Designing a minibinder against a halobacterial thioredoxin

A tryptophan, with its broad, flat indole ring, sits just ahead of the catalytic cysteines of the target, thiol reductase thioredoxin from Halobacteria.

Target sequence: MAVTIKDFYADWCGPCKSQEQILEELEAEYDGVEFERIDVDERQEIANEYQVRSLPTLIVENDEGIVDRFVGVTQADDLTDAFEKAQAGAEA

Starting minibinder, 65 residues: MNASDRRQFRRDFRDFQRAFRAGELELALEAVRQLKFMLDKSDPEYAFIQMLKEMVERLIEAARQ

Backbone model:
């Protein structure tokens, strides 16, 4: 399945910079996932659509919908587990 | 807003108070921006949090004099 991770951030969000570094390293080493960065001050409608209420928030999704949602700085191991679940399909 | 969001809002508001009382105005601004992000315009707290944000912004500007 096609898998996307959405990183919801803002320039005023200090912890979001830590999350960005984790994602940059993961993107360099992990294929098959599209990494999308969403500035909530520029794209408020997308943050509302995904009901993002706190930053950073990461949403892992595939063709069937949202697979995982993480609030707060999330480490690479949890993210790769979510990627593998999303790539395998939403078998639950 | 669910109960978990309410608890997070209360924690974040205490962080704002702590930063503001310590005179750490840039941290207070970050905290109040996080609070405002948790709210939509229909929430009763929205106008109050917006007022706090504007107050901190004015204090930061004044401190740069």
């Amino acid at each position: 399945m096609a898998v996307t991770i959405k990183d919801f951030y803002a320039d005023w969000c200090g912890p979001c910079k830590s999350q960005e570094q984790i994602l940059e390293e993961l993107e360099a080493e992990y294929d098959g996932v599209e990494f999308e960065r969403i500035d909530v001050d520029e794209r408020q409608e997308i943050a509302n659509e995904y009901q993002v209420r706190s930053l950073p928030t990461l949403i892992v999704e595939n063709d069937e919908g949202i697979v995982d949602r993480f609030v707060g700085v999330t480490q690479a191991d949890d993210l790769t587990d979510a990627f593998e679940k999303a790539q395998a399909g939403a078998e639950a | 807003m669910n109960a978990s969001d309410r608890r997070q809002f209360r924690r974040d508001f205490r962080d704002f108070q702590r930063a503001f009382r310590a005179g750490e105005l840039e941290l207070a601004l970050e905290a109040v921006r996080q609070l405002k992000f948790m709210l939509d315009k229909s929430d009763p707290e929205y106008a109050f949090i917006q007022m706090l944000k504007e107050m901190v912004e004015r204090l930061i500007e004044a401190a740069r004099q």

Every structure and every effect on binding described here is computed, not measured. Each mutant is made from the incumbent, the best design so far, and compared with it. Target residues are marked as such; all others belong to the binder.

1. What does p.Glu30Asn/p.Lys36Arg do in helix 2? Prediction: It impairs binding, and the starting design stays. The pair removes a negative charge and exchanges one basic side chain for another. Neither design can be placed reliably on the target, so contacts offer no explanation.

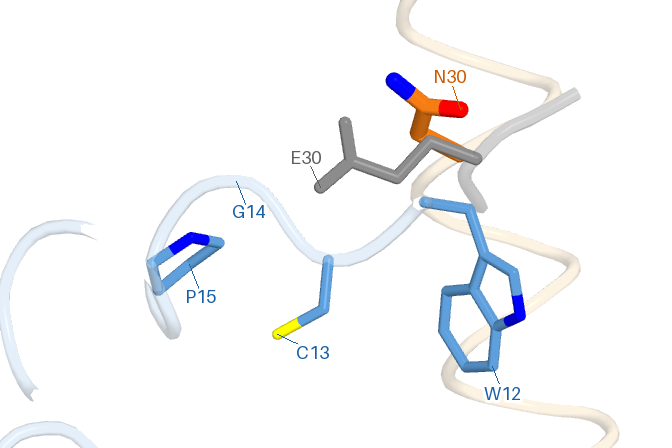
Close-up of p.Glu30Asn, with the old side chain gray, the new one orange and target Trp12, Cys13, Gly14 and Pro15 blue. Here and below, any dashes link polar atoms that lie close in one sampled model; only those that persist from model to model count as bonds in the text.

2. What if p.Glu30Arg/p.Arg33Gln moves the arginine one turn along that helix? Prediction: Binding is reduced relative to the start. Position 30 reverses its charge and position 33 keeps a fairly long polar side chain, but there is still no dependable interface to interpret.

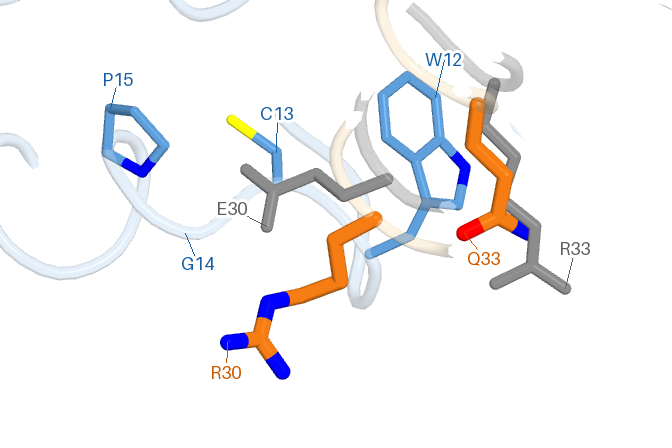
The mutations p.Glu30Arg/p.Arg33Gln with target Trp12 through Pro15.

3. How does p.Glu30Asn/p.Arg33Gly fare at the same positions? Prediction: Binding improves greatly, and this mutant becomes the incumbent. The binder now takes a defined position, with Asn30 against target Pro15 and Gly33 grazing target Trp12. Removing the long arginine plausibly lets helix 2 approach the indole. Asn30 was not enough in mutant 1, although glycine is not tested alone.

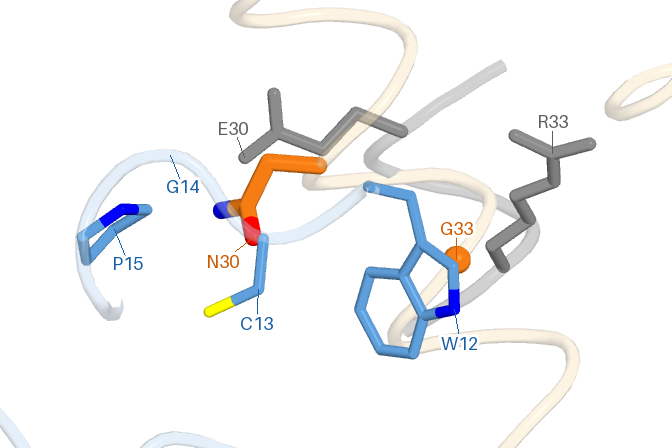
Target Trp12 through Pro15 beside p.Glu30Asn/p.Arg33Gly.

4. What follows from p.Asp5Ala/p.Leu29Met/p.Gln34His/p.Lys53Ile, spread over all three helices? Prediction: Binding is sharply reduced. In the incumbent, Leu29, Gln34 and Lys53 all lie against target Trp12, and Gln34 also touches target Leu55 and hydrogen-bonds to its backbone. The mutant has no reliable placement, perhaps because so much of the tryptophan's surroundings changes at once.

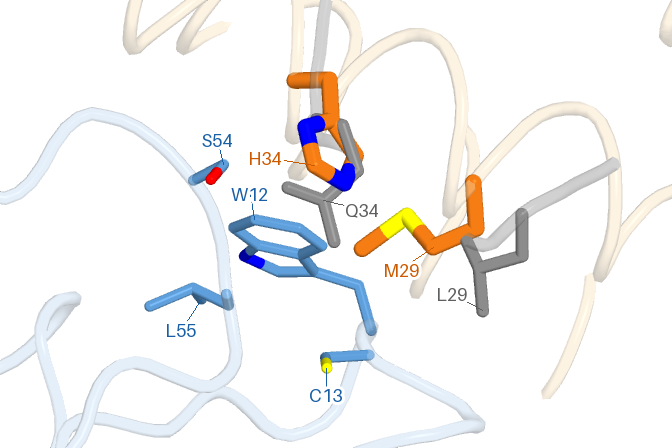
The mutations p.Leu29Met/p.Gln34His with target Trp12, Cys13, Ser54 and Leu55.

5. What is the effect of p.Asp12Asn/p.Lys53Phe, in helices 1 and 3? Prediction: Binding improves, and both mutations are carried forward. Phe53 meets target Trp12 as the lysine did, but a rigid aromatic ring may match the indole better than a flexible, charged chain. Binder position 12 makes no lasting contact before or after, though an indirect contribution remains possible.

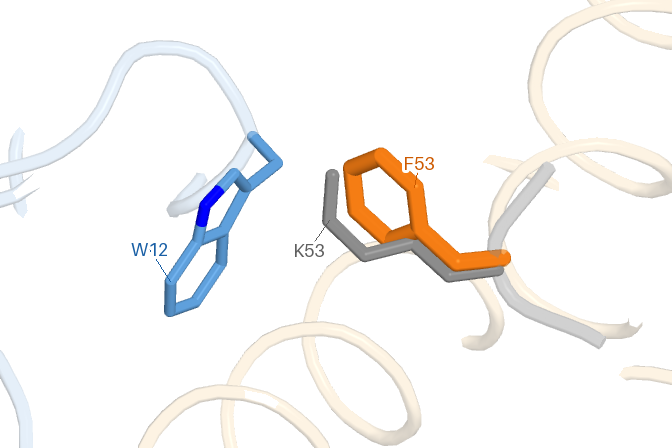
Target Trp12 beside p.Lys53Phe.

6. How does p.Asp5Gln/p.Gly33Tyr/p.Gln34Asn/p.Phe53Tyr compare? Prediction: It severely impairs binding. The incumbent's Asp5, in helix 1, forms a salt bridge with target Arg53, which neutral glutamine cannot do. Tyr33 may crowd target Trp12, and the shorter Asn34 may fall short of the target Leu55 backbone. With the mutant's position uncertain, these effects cannot be separated from that of the hydroxyl on Tyr53.

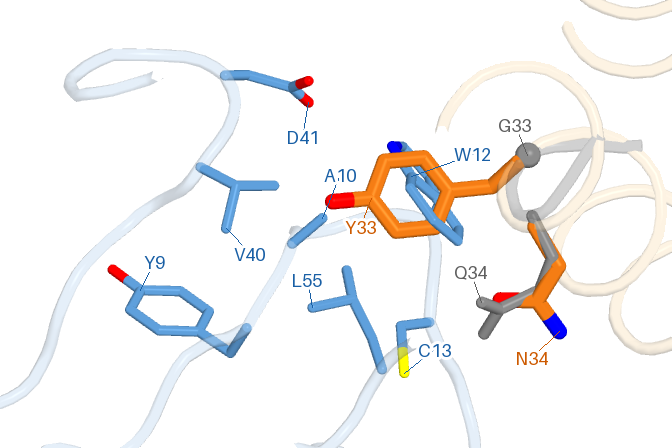
The mutations p.Gly33Tyr/p.Gln34Asn overlaid on the incumbent's pose, with target Trp12, Val40, Asp41 and Leu55.

7. What happens with p.Lys41Gln/p.Phe53Ile, in a loop and helix 3? Prediction: Binding falls steeply. Ile53 loses the contact that phenylalanine made with target Trp12, while binder position 41 has no stable contact in either form. Hydrophobicity alone therefore seems insufficient at position 53, where a short, branched side chain probably lacks the reach.

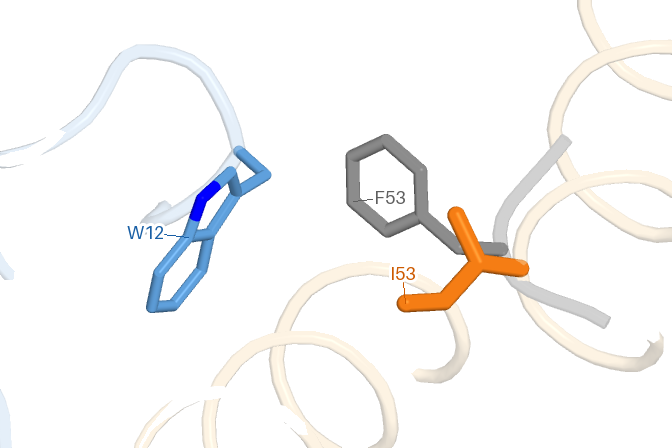
Close-up of p.Phe53Ile and target Trp12.

8. What comes of p.Phe9Tyr/p.Leu35Ile/p.Lys36Arg/p.Glu57Lys? Prediction: Binding is improved, and all four mutations enter the incumbent. Arg36 in helix 2 gains a salt bridge with target Asp41, where lysine had no steady partner. The other three positions stay out of the interface. Arginine's longer reach and broad charged group are a likely explanation, though the mutation is not isolated. It also appears in mutant 1, which may have lacked the positioning to use it.

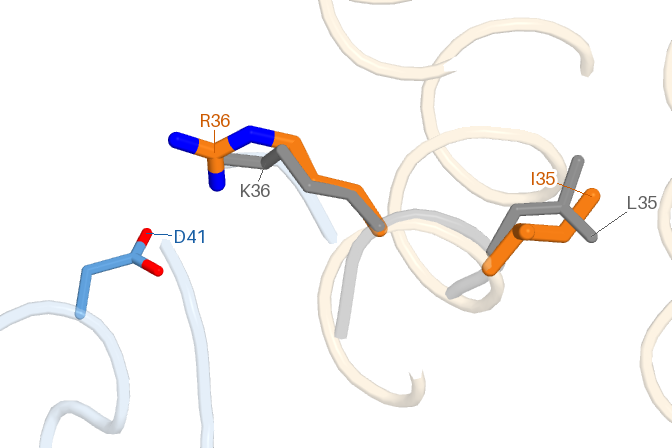
The mutations p.Leu35Ile/p.Lys36Arg with target Asp41.

9. How does the design respond to p.Asp5Asn/p.Gln8Phe/p.Leu29Val/p.Gln34Phe? Prediction: Binding is greatly reduced, and no clear binding mode remains. In the incumbent, Gln8 and Gln34 hydrogen-bond to the backbone of target Arg53 and Leu55, respectively, which phenylalanine side chains cannot do. Asn5 also gives up the charge that pairs with target Arg53, and Val29 shortens a neighbour of target Trp12. Any of these could contribute.

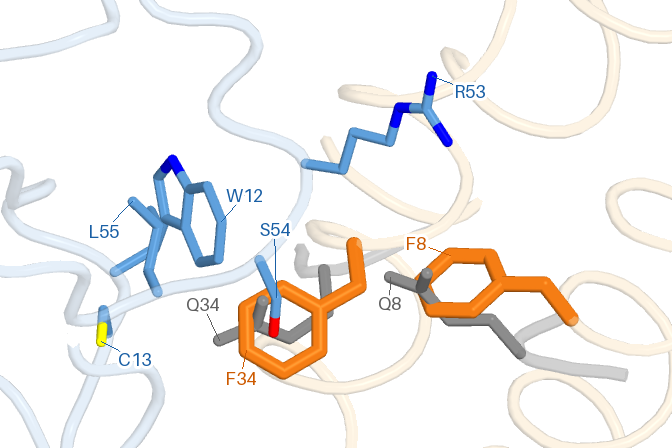
The mutations p.Gln8Phe/p.Gln34Phe with target Trp12, Arg53, Ser54 and Leu55.

10. What about p.Gln8Phe/p.Asn30His/p.Gln34Leu/p.Phe53Trp? Prediction: Binding is strongly impaired. His30 touches target Trp12, Cys13 and Pro15 and hydrogen-bonds to the target Leu55 backbone, while Leu34 and Trp53 both meet target Trp12. However, the hydrogen bonds of both glutamines disappear, Phe8 only brushes target Arg53, and the unchanged Phe37 loses touch with target Ser54 and Leu55. The new contacts apparently cannot replace the original fit along this target loop.

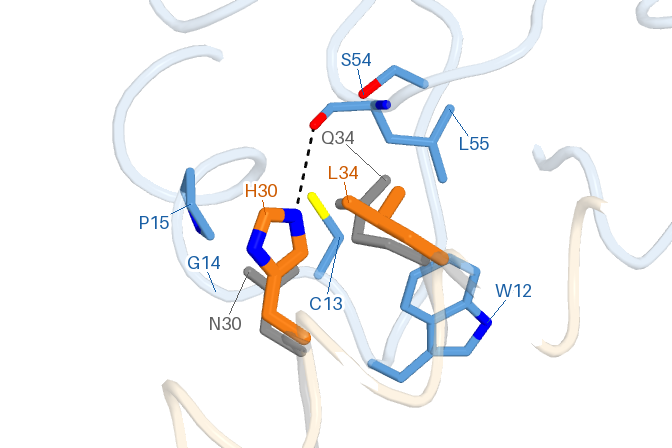
Target Trp12, Cys13, Pro15, Ser54 and Leu55 around p.Asn30His/p.Gln34Leu.

11. Where does p.Asn30Glu/p.Gly33Lys/p.Arg36Lys/p.Glu54Val lead? Prediction: Binding drops markedly, and the binder's placement becomes uncertain. Helix 2 again resembles the start, with an acid at position 30, a long basic residue at 33 and lysine at 36. This probably undoes the close approach to target Pro15 and Trp12 and the pairing with target Asp41. Glu54 had no regular contact to lose.

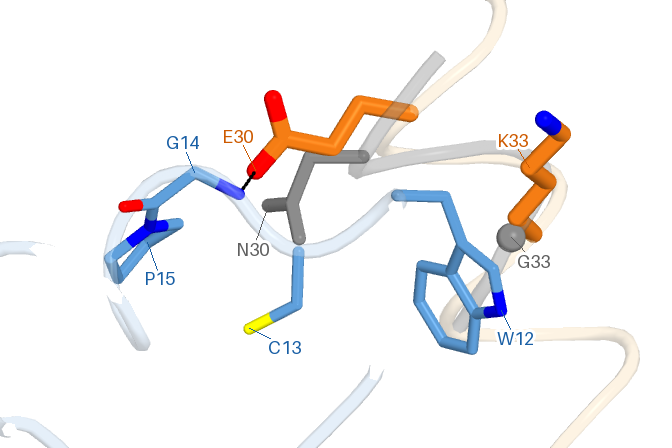
The mutations p.Asn30Glu/p.Gly33Lys with target Trp12 through Pro15.

12. What do the aromatic residues of p.Asp5Tyr/p.Gln8Trp do in helix 1? Prediction: They impair binding. Tyr5 loses the salt bridge with target Arg53, and Trp8 trades a hydrogen bond to that residue's backbone for contact with target Ser54. The binder keeps a defined position, but this edge of the site seems to prefer specific polar partners to added bulk.

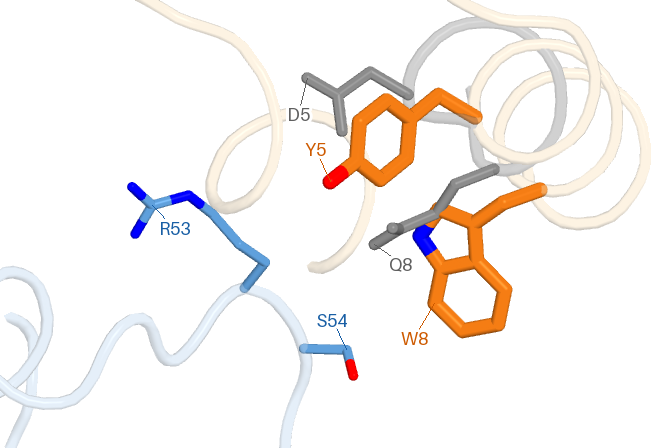
Target Arg53 and Ser54 beside p.Asp5Tyr/p.Gln8Trp.

13. How does p.Met51Arg/p.Glu54Leu in helix 3 perform? Prediction: Binding is essentially unchanged, so the incumbent stays. Neither position engages the target before or after, which may be why the shifts in charge and hydrophobicity are tolerated.

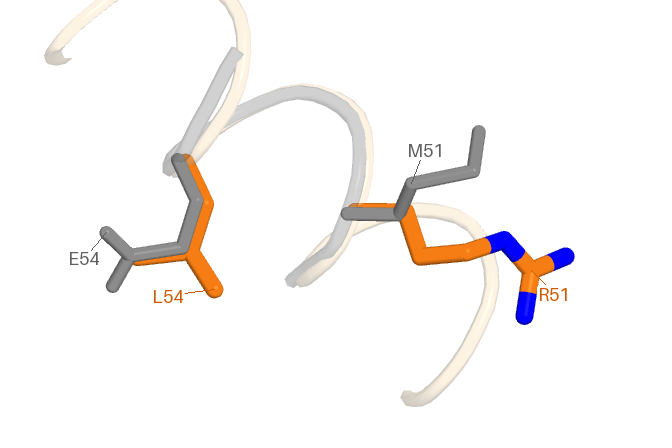
Close-up of p.Met51Arg/p.Glu54Leu, with no target residue near enough to draw.

14. What results from p.Arg10Asp/p.Ala19His in helix 1? Prediction: Binding stays about the same, and the mutations are not kept. One reverses a charge and the other adds a ring, but old and new residues alike lack a lasting contact with the target.

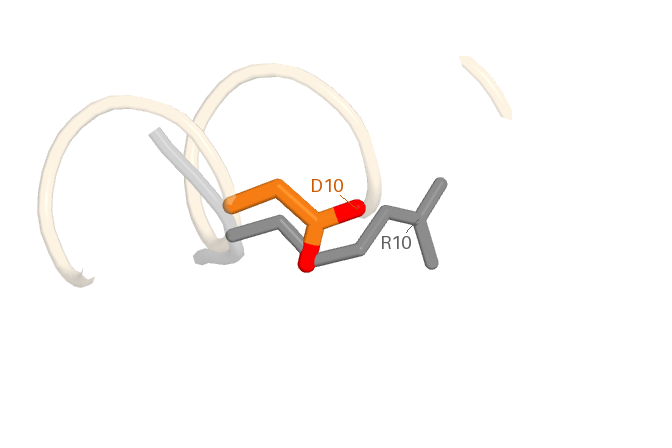
Close-up of p.Arg10Asp, with no target residue in range.

15. What is the outcome of p.Gln8Thr/p.Leu29Phe/p.Gln34Asp/p.Phe37Tyr? Prediction: Binding is heavily reduced, leaving no trustworthy placement. The incumbent's Phe37, in helix 2, nestles among target Trp12, Val40, Ala47 and the stretch from Val52 to Leu55, where an added hydroxyl could be costly to bury. Thr8 and Asp34 also shorten the side chains that bond to the target backbone, and Phe29 adds bulk beside target Trp12, so tyrosine cannot take sole blame.

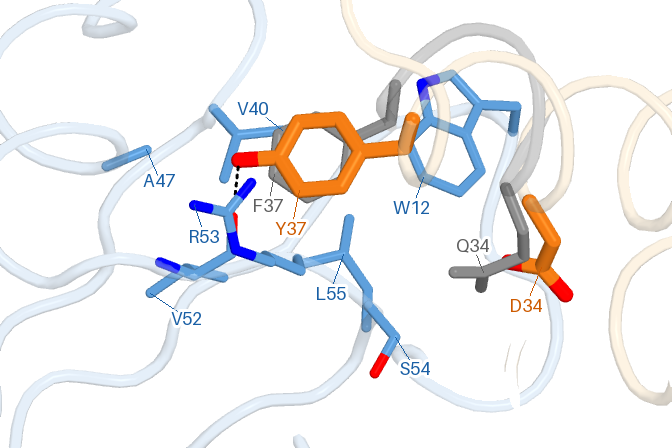
The mutations p.Gln34Asp/p.Phe37Tyr with target Trp12, Val40, Ala47 and Val52 through Leu55.

16. How does p.Phe20Leu/p.Asn30Glu/p.Gly33Lys/p.Phe53Leu turn out? Prediction: It greatly impairs binding. Position 30 shifts from target Pro15 to target Cys13 and a hydrogen bond with the target Gly14 backbone, while Lys33 rests on target Trp12. Meanwhile Leu29 and residue 53 lose the tryptophan, Gln34 no longer packs against target Leu55, and the Arg36 salt bridge breaks. Position 20 remains outside the interface. The longer side chains at 30 and 33 may displace helix 2.

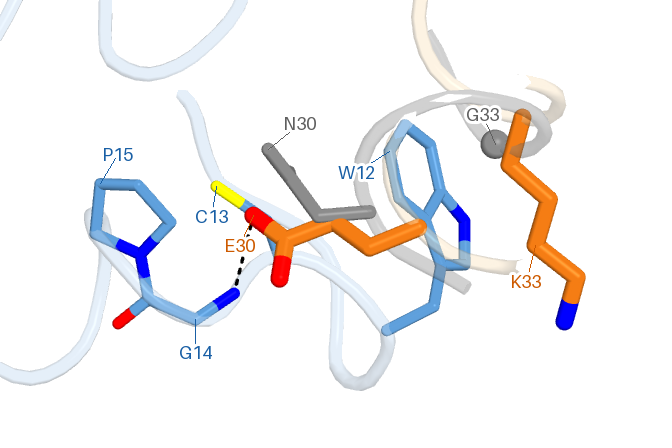
Target Trp12, Cys13, Gly14 and Pro15 beside p.Asn30Glu/p.Gly33Lys.

17. What does p.Gly33Met/p.Gln34Tyr do to these neighbours in helix 2? Prediction: Binding is far weaker, and the binder cannot be positioned with confidence. Methionine adds bulk where glycine just skimmed target Trp12, and tyrosine replaces the amide that bonded to the target Leu55 backbone. Crowding, loss of that bond, or both could be responsible.

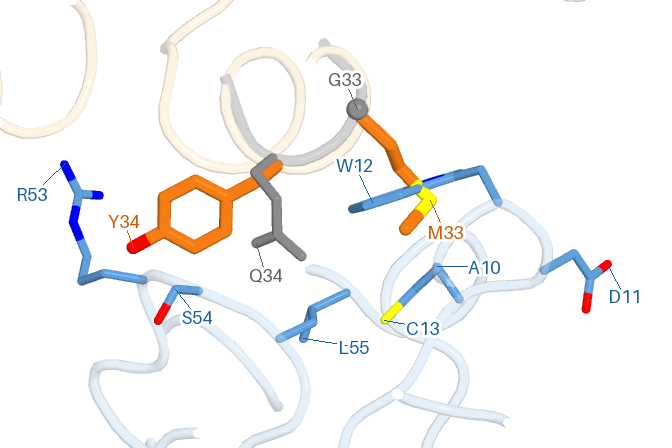
The mutations p.Gly33Met/p.Gln34Tyr overlaid on the incumbent's pose, with target Trp12, Cys13, Ser54 and Leu55.

The best design overall is mutant 8, which is predicted to bind far better than the start. It accumulates the mutations of mutants 3, 5 and 8: p.Phe9Tyr/p.Asp12Asn/p.Glu30Asn/p.Arg33Gly/p.Leu35Ile/p.Lys36Arg/p.Lys53Phe/p.Glu57Lys.

Final sequence: MNASDRRQYRRNFRDFQRAFRAGELELALNAVGQIRFMLDKSDPEYAFIQMLFEMVKRLIEAARQ

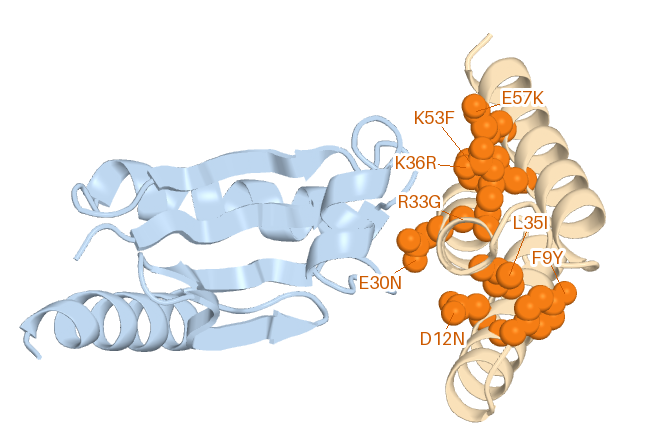
The whole final complex, with the target pale blue, the binder pale orange and side chains that differ from the start as orange spheres.

What does this target want from a binder? The predictions favor surrounding target Trp12 with Leu29, Gln34, Phe37 and Phe53, while Gly33 leaves it room and a compact, neutral Asn30 lies against target Pro15. Phe37 also supplies a nonpolar ring for the patch around target Val40, Ala47, Val52 and Leu55. The favored polar partners are glutamines at 8 and 34 for the backbone of target Arg53 and Leu55, an acid at 5 for target Arg53, and arginine at 36 for target Asp41.

The predictions disfavor long or bulky residues at 33, isoleucine or leucine at 53, and exchanging the two glutamines for shorter or hydrophobic side chains. Changes confined to positions outside the interface make little predicted difference. Because every mutant combines mutations, each of these preferences is an inference from contacts and recurring patterns.